A threonine in a strand of sporulation protein YabP, from a Clostridiales bacterium, stands out in this site: the starting nanobody hydrogen-bonds to both its side chain and its backbone. All structures here are predicted, and every binding outcome is computed from them rather than measured.

Target sequence: MEKIIKEDNQNKNTIESILLNNRKYLKLEGIVEVISTSDTTIYLRLKDTSLCITGEKINIVKLDINSGILEAEGKFSLIKFGKSGNFFKRLFK

Starting nanobody: EVQLVESGGGLVQAGGSLRLSCAASGFTVGDYDMYWYRQAPGKEREWVAAIDKGGQTFYADSVKGRFTISRDNSKNTVYLQMNSLKPEDTAVYYCNVPLLGPDGEFDYYWGQGTQVTVSS

Modelled complex:
């Protein structure tokens, strides 16, 4: 049996996580794509759903789409999960 | 009609440089976040660089310090300057933009890609 399991394909079993410190610092793990960003909004796709984060004076301080990491500072007010993966799956294809 | 057309790829020796262009039509590049991705044969597509609508730039670790994303709004074009190229950079390079579609959801638009081949 081949010992080499295609580990490069399994590294995408990434845990989704959201860390929000004092509503001023945000760290996201498990992001798949970034859709739109501004000083009031971060809109992005997770594996199965969309995520919309709103606030004021949002500044993205780290972005690595390959590792699925986004870090931001600001004054965050809303975190909303969407069920619109169907729209993104249809359009992304 | 939205279109993205990549160009500037080619064959280059390791250590060399190339500048890729992504000419856009149907939208204004300065109004949207834009991305470069690449895909080598037999591998998953991977993200390379991003420029947001405010002009802030981000890079994958594998290309930091070697690649620079930029844009020229007067030419509606996004660029990827690639320096100190390595054989591992061999891939088809794609630019990408998520745009708001007519149904109120964002659509992802991709170019057809441009081949970059780095020989050792």
């Amino acid at each position: 049996m081949e010992k080499i399991i295609k580990e490069d394909n399994q590294n995408k079993n990434t845990i989704e996580s959201i860390l929000l410190n004092n509503r001023k610092y945000l760290k996201l793990e498990g992001i798949v794509e970034v859709i739109s960003t501004s000083d009031t909004t971060i809109y992005l796709r997770l594996k199965d759903t969309s995520l919309c984060i709103t606030g004021e004076k949002i500044n993205i301080v780290k972005l690595d789409i390959n590792s699925g990491i986004l870090e931001a500072e600001g004054k965050f007010s809303l975190i909303k999960f969407g069920k619109s993966g169907n729209f993104f799956k249809r359009l992304f294809k | 009609e939205v279109q993205l057309v990549e160009s500037g790829g080619g064959l280059v020796q390791a250590g060399g440089s190339l500048r890729l262009s992504c000419a856009a039509s149907g939208f204004t590049v300065g109004d949207y976040d834009m991305y470069w991705y690449r895909q080598a044969p037999g591998k998953e597509r991977e993200w390379v660089a991003a420029i947001d609508k405010g002009g802030q730039t981000f890079y994958a670790d594998s290309v930091k310090g070697r690649f620079t994303i930029s844009r020229d709004n007067s030419k509606n074009t996004v660029y990827l300057q690639m320096n100190s190229l390595k054989p591992e950079d061999t891939a088809v390079y794609y630019c990408n933009v998520p745009l708001l579609g007519p149904d109120g959801e964002f659509d992802y638009y991709w170019g057809q890609g441009t081949q970059v081949t780095v020989s050792s």

Numbering is sequential along each chain rather than by an antibody scheme. That threonine, Thr37, is held by binder Asp33 and Lys53. Binder Trp47 and Phe58 cover parts of target Ile60 to Asn66, while CDR3 lies over target Ile35.

## F58Y

Owing to F58Y, the complex is predicted to weaken. The CDR2 ring still rests against target Ile60 and Leu63, but the pose shifts. The added hydroxyl may fit poorly on this nonpolar patch.

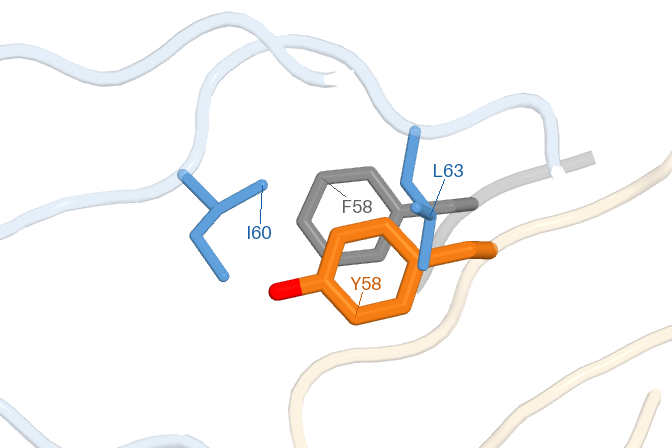
F58Y beside target Ile60 and Leu63, with the old side chain gray, the new one orange and target residues blue. Throughout, dashed lines are the polar contacts of just the one model drawn; some don't hold up in repeat predictions, and the text doesn't count them.

## K53L/F106I/D107E

The binder bearing K53L/F106I/D107E is predicted to engage the target far less tightly than the running best does. No reliable pose emerges. Binder Lys53 had bonded to the target Thr37 backbone, Phe106 had covered target Ile35, Ser36 and Tyr43, and Asp107 had no lasting partner. The loss cannot be assigned to one change.

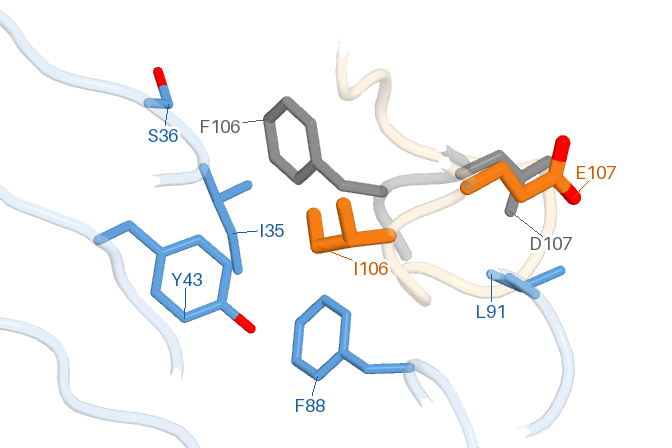
F106I/D107E overlaid on the earlier pose, with target Ile35, Ser36 and Tyr43.

## K53Q

The binder with K53Q underperforms the running best in prediction. The glutamine keeps the bond to the target Thr37 backbone and adds one to Ser36, while the binder Phe106 backbone gains a bond to target Arg45. These gains do not explain the result, although the lost positive charge may matter.

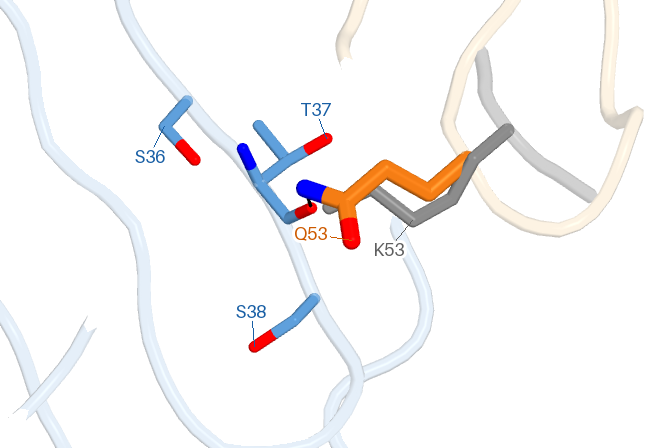
K53Q beside target Ser36, Thr37 and Ser38.

## F58M

F58M probably leaves the binder holding the target far less tightly, according to the model. The methionine mutant has no dependable pose. A flexible chain may be a poor substitute for the flat ring that spans target Ile60 and Leu63.

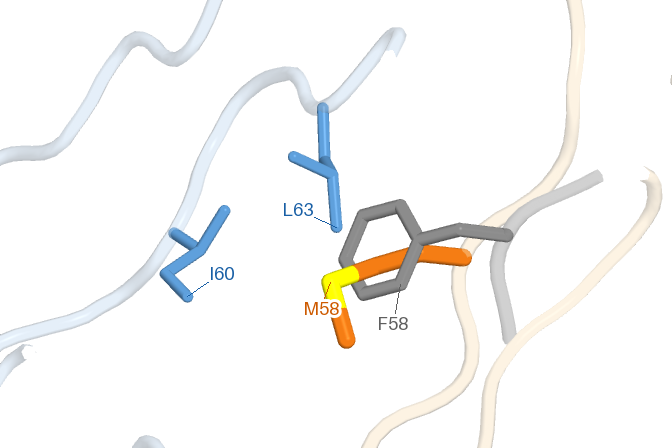
F58M with target Ile60 and Leu63.

## Y35L/Y59N/D103M

In silico, Y35L/Y59N/D103M should lower affinity for the target. Binder Tyr35 had bonded to the target Val34 backbone and nestled against Val34 and Ile65, whereas leucine only grazes Ile65. Binder Asn59 loses a faint contact with target Leu63, Met103 reaches target Phe88, and the pose shifts. The lost ring is a plausible cause, but it is not isolated.

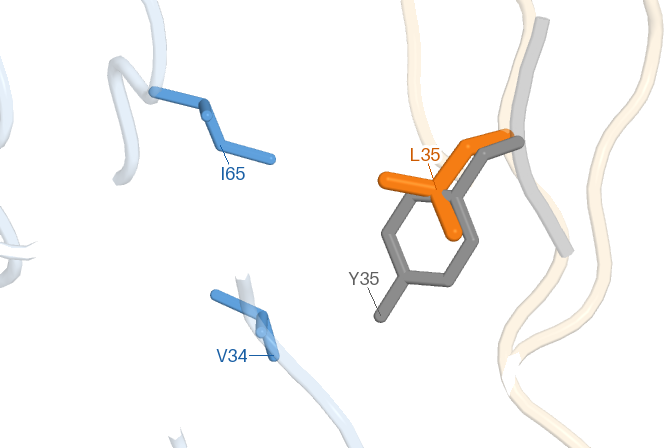
Y35L beside target Val34 and Ile65.

## Y108S

Owing to Y108S, the modelled complex strengthens. In CDR3, serine preserves the hydrogen bond to target Glu33 while giving up the ring's contact with Glu33 and Ile35. A small hydroxyl side chain may serve this carboxylate with less crowding. This mutant becomes the running best.

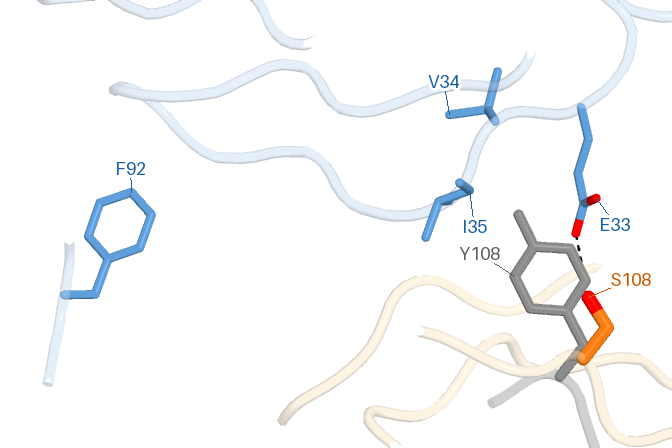
Y108S near target Glu33, Val34 and Ile35.

## G54R

The binder bearing G54R is expected to engage the target more tightly than the running best does. Glycine at this CDR2 position had no stable contact, whereas arginine hydrogen-bonds to the target Ile58 backbone. Its length likely supplies the reach, and its charge may suit nearby target Asp39. G54R is carried forward.

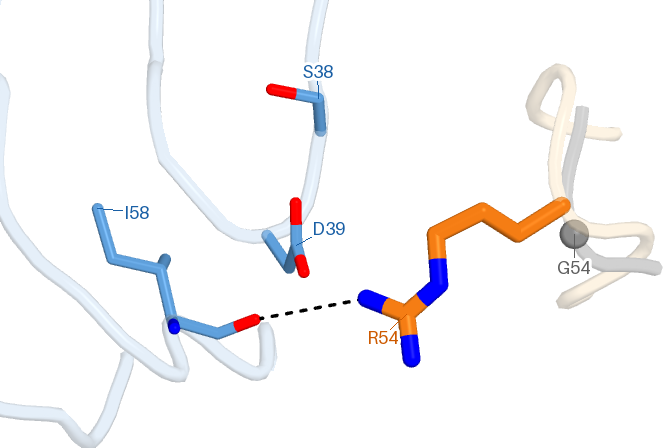
G54R with target Ser38, Asp39 and Ile58.

## F58L/D103F/G104L

The binder with F58L/D103F/G104L is predicted to fall far short of the running best. Binder Leu58 keeps target Leu63 but loses Ile60, and neither new CDR3 side chain finds a partner. In the shifted pose, binder Arg54 loses its bond to target Ile58, and Leu100 replaces Phe106 against target Tyr43. The result fits a need for phenylalanine at 58 without isolating it.

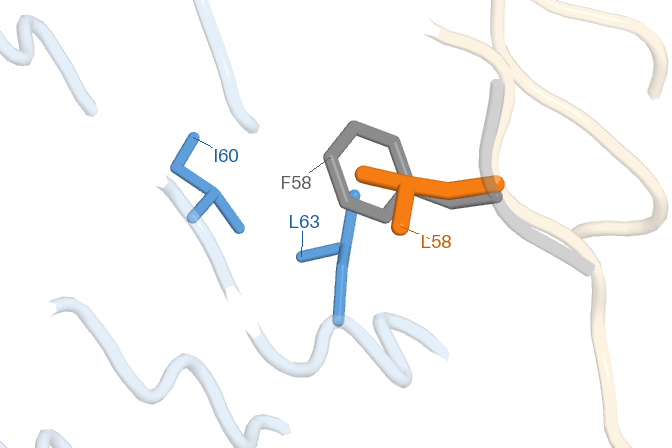
F58L beside target Ile60 and Leu63.

## Q56L/D103W/S108N

Q56L/D103W/S108N probably leaves the binder far more weakly attached in the model. Binder Asn108 still bonds to target Glu33, and Trp103, like the aspartate before it, makes no persistent contact. Binder Leu56 loses the glutamine's bond to the target Ile60 backbone and merely brushes Asn59. That lost bond is the likeliest cause, though the other changes may contribute.

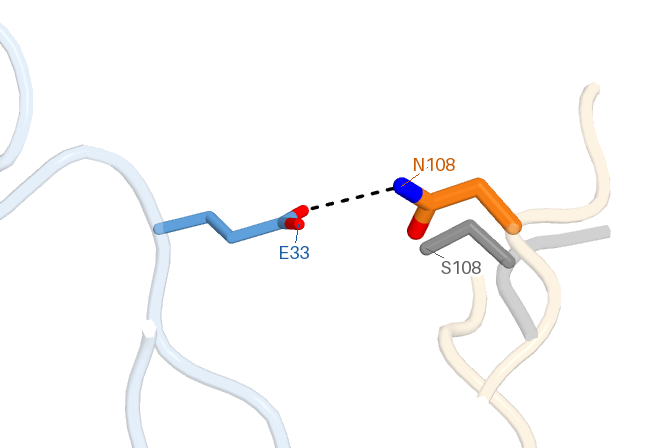
S108N beside target Glu33.

## G104Y

In silico, G104Y should not appreciably alter affinity. The CDR3 glycine had skimmed target Ser84 and Gly85, while tyrosine lies against Gly85, Phe88 and Lys89. Extra contact with this tail of the target brings no evident benefit, and glycine stays.

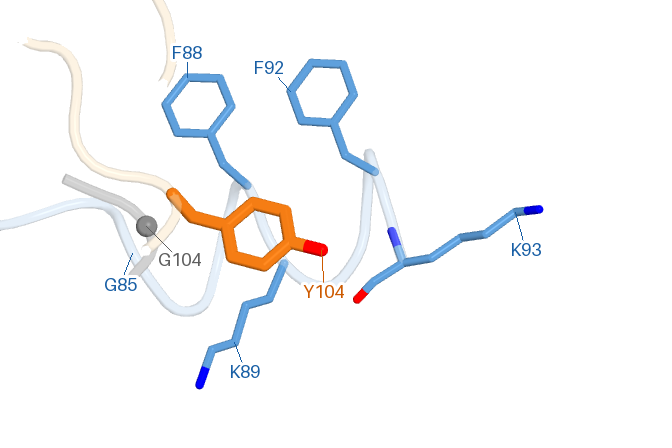
G104Y with target Gly85, Phe88 and Lys89.

## E105D

With E105D, the predicted complex stays about as strong as before. The shorter CDR3 acid exchanges contact with target Lys83 for a salt bridge with Arg45. Either acid can apparently find a basic neighbor, and glutamate is retained.

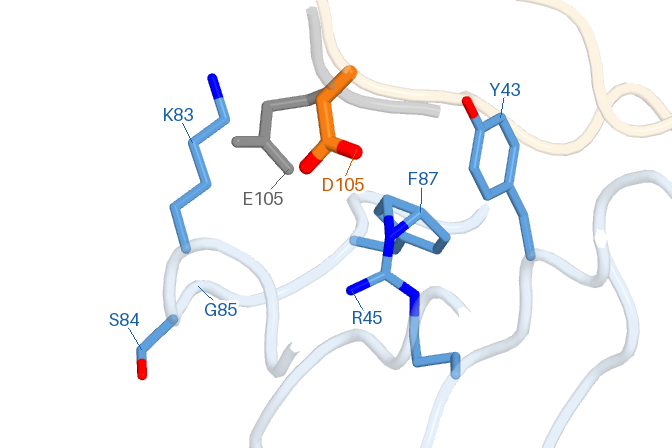
E105D with target Arg45 and Lys83.

## F106V

The binder bearing F106V is computed to engage the target about as tightly as the running best does. Binder Phe106 had touched target Ile35, Ser36, Tyr43 and Phe88, with a backbone bond to Arg45. Valine keeps only Ile35, but the pose shifts and binder Leu100 meets Tyr43, which may compensate. Phenylalanine stays.

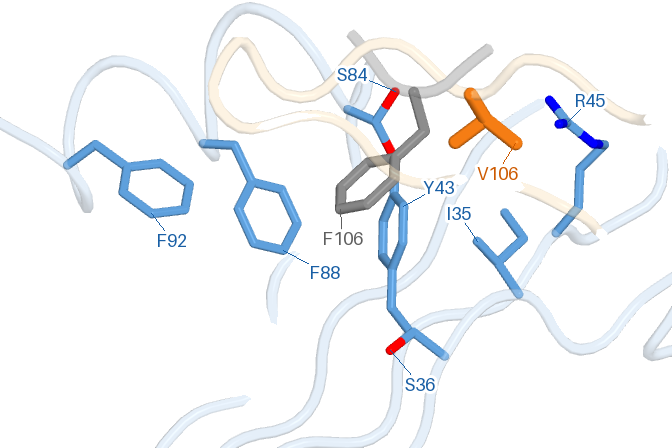
F106V among target Ile35, Ser36, Tyr43 and Phe88.

## R54H

The binder with R54H is predicted to underperform the running best. Histidine loses the bond to the target Ile58 backbone and only skims Ser38 and Asp39. Being shorter and mostly uncharged, it likely cannot do arginine's job.

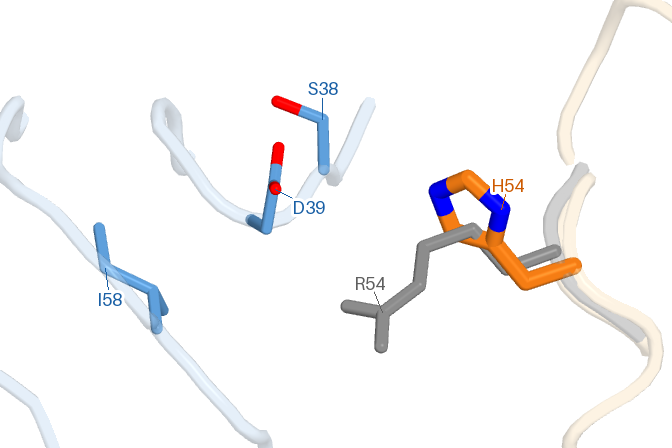
R54H near target Ser38, Asp39 and Ile58.

## D31N/D52L/D107Y

D31N/D52L/D107Y probably leaves the binder gripping the target more tightly, as modelled. Binder Asp52 had hardly reached target Thr37, whereas leucine settles against Ile60. Binder Asn31 remains without a partner, and Tyr107 grazes target Glu2. As the pose shifts, binder Arg54 meets target Asp39, Gln56 bonds to Asn59, and Phe58 adds Lys62.

Leucine plausibly suits the nonpolar Ile60, but removing three negative charges may also help, so no single change earns the credit. All three enter the running best.

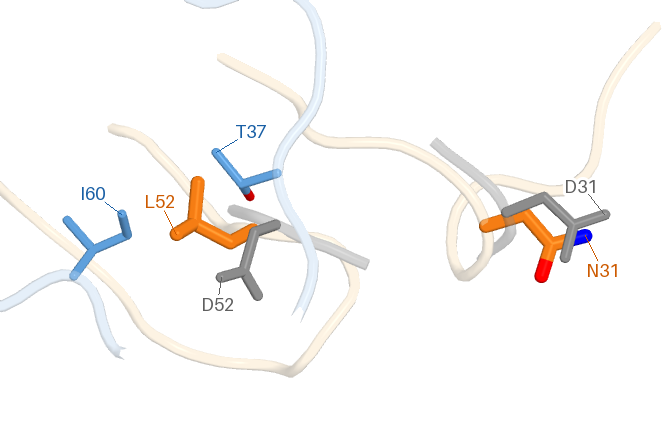
D52L and D31N, with target Thr37 and Ile60.

## D33N

In silico, D33N should leave affinity essentially unchanged. The CDR1 asparagine keeps the bond to the target Thr37 side chain but loses the one to its backbone, and binder Lys53 loses its bonds to target Ser36 and Thr37. The contacts do not explain why this costs so little. Aspartate is kept.

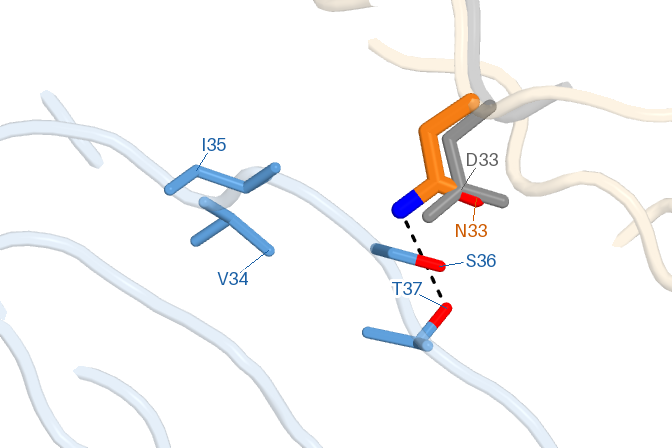
D33N beside target Ser36 and Thr37.

## D103E

With D103E, the complex is expected to hold about as well as before. Neither acid at this CDR3 position contacts the target consistently. Binder Tyr35 loses its packing against target Val34, and Arg54 its contact with target Asp39, without evident cost. The change is not adopted.

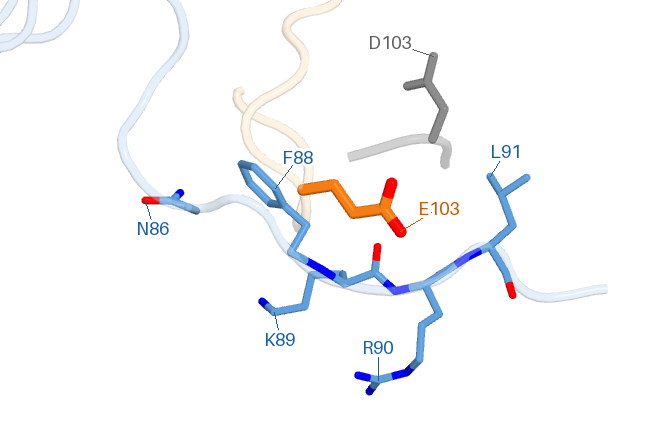
D103E near target Phe88 and Lys89, with the earlier binder overlaid on the new pose.

## Y32V/D33N/F58L

The binder bearing Y32V/D33N/F58L is predicted to engage the target less tightly than the running best does. It adopts a different pose, in which binder Asn33 leaves target Thr37 for the Val34 backbone, and Leu58 keeps Ile60 but loses Lys62 and Leu63. Binder position 32 has no partner before or after. Since D33N alone is neutral, F58L is the main suspect.

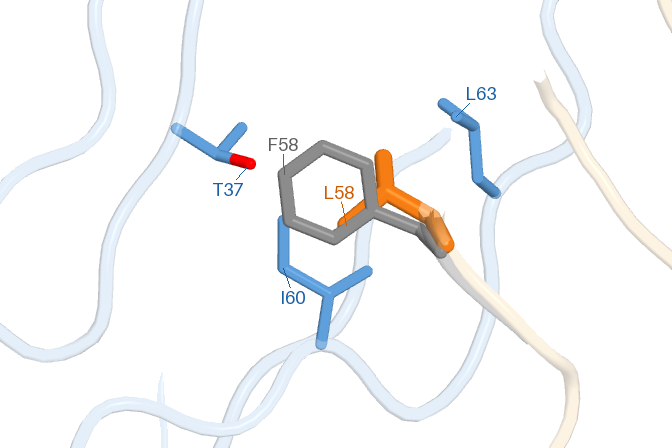
F58L with target Thr37, Ile60 and Leu63, the earlier binder overlaid on the new pose.

## Y32P/Y35F/F106Y

The binder with Y32P/Y35F/F106Y roughly matches the running best in prediction. Binder Phe35 loses the bond to the target Val34 backbone but still lies against Val34 and Ile65, suggesting that the ring matters more than the hydroxyl. Binder Tyr106 keeps target Ile35 and Tyr43 and adds Ser36, while Pro32 stays out of contact. None of these changes is kept.

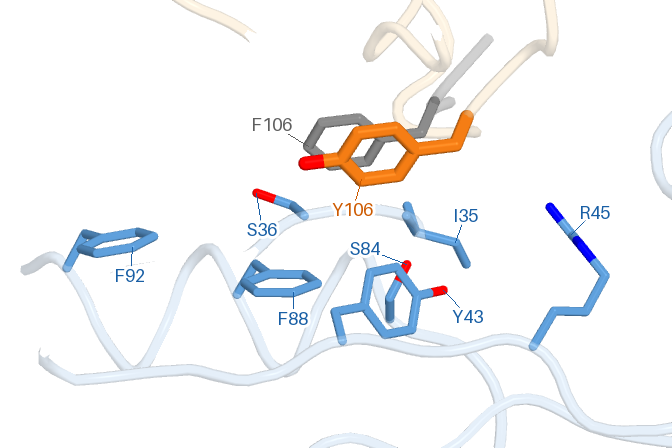
F106Y among target Ile35, Ser36 and Tyr43.

## The resulting design

The overall best carries D31N/D52L/G54R/D107Y/Y108S. It is predicted to bind far better than the starting nanobody, with a confidently modelled interface.

Final sequence: EVQLVESGGGLVQAGGSLRLSCAASGFTVGNYDMYWYRQAPGKEREWVAAILKRGQTFYADSVKGRFTISRDNSKNTVYLQMNSLKPEDTAVYYCNVPLLGPDGEFYSYWGQGTQVTVSS

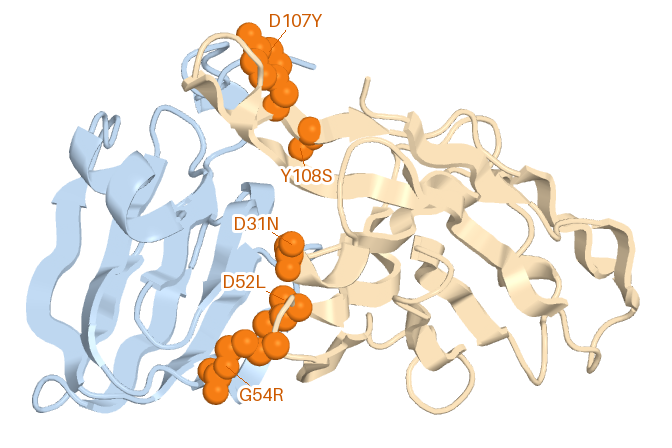
The whole final complex, with the target pale blue, the binder pale orange and side chains that differ from the start as orange spheres.

## What the target wants

The predictions favor nonpolar cover for target Ile60 and Leu63. Binder position 58 does best with phenylalanine, and Leu52 joins it in the best design. An aromatic ring at binder 35 appears to suit target Val34 and Ile65. Framework Trp47 covers target Leu63 to Asn66, although its importance is untested.

Around these patches, the predictions favor polar side chains on the binder: Arg54 and Gln56 for the backbone of target Ile58 and Ile60, Lys53 and aspartate or asparagine at 33 for target Thr37, and a small serine at 108 for target Glu33. Binder 106 tolerates several side chains that cover target Ile35, and either acid at 105 finds a basic partner.

The changes to avoid are tyrosine or methionine at binder 58, glutamine at 53 and histidine at 54. Leucine at 35, 53, 56 or 58 is also suspect, though seen only in combined mutants. Added bulk at 103 or 104 brings no predicted gain.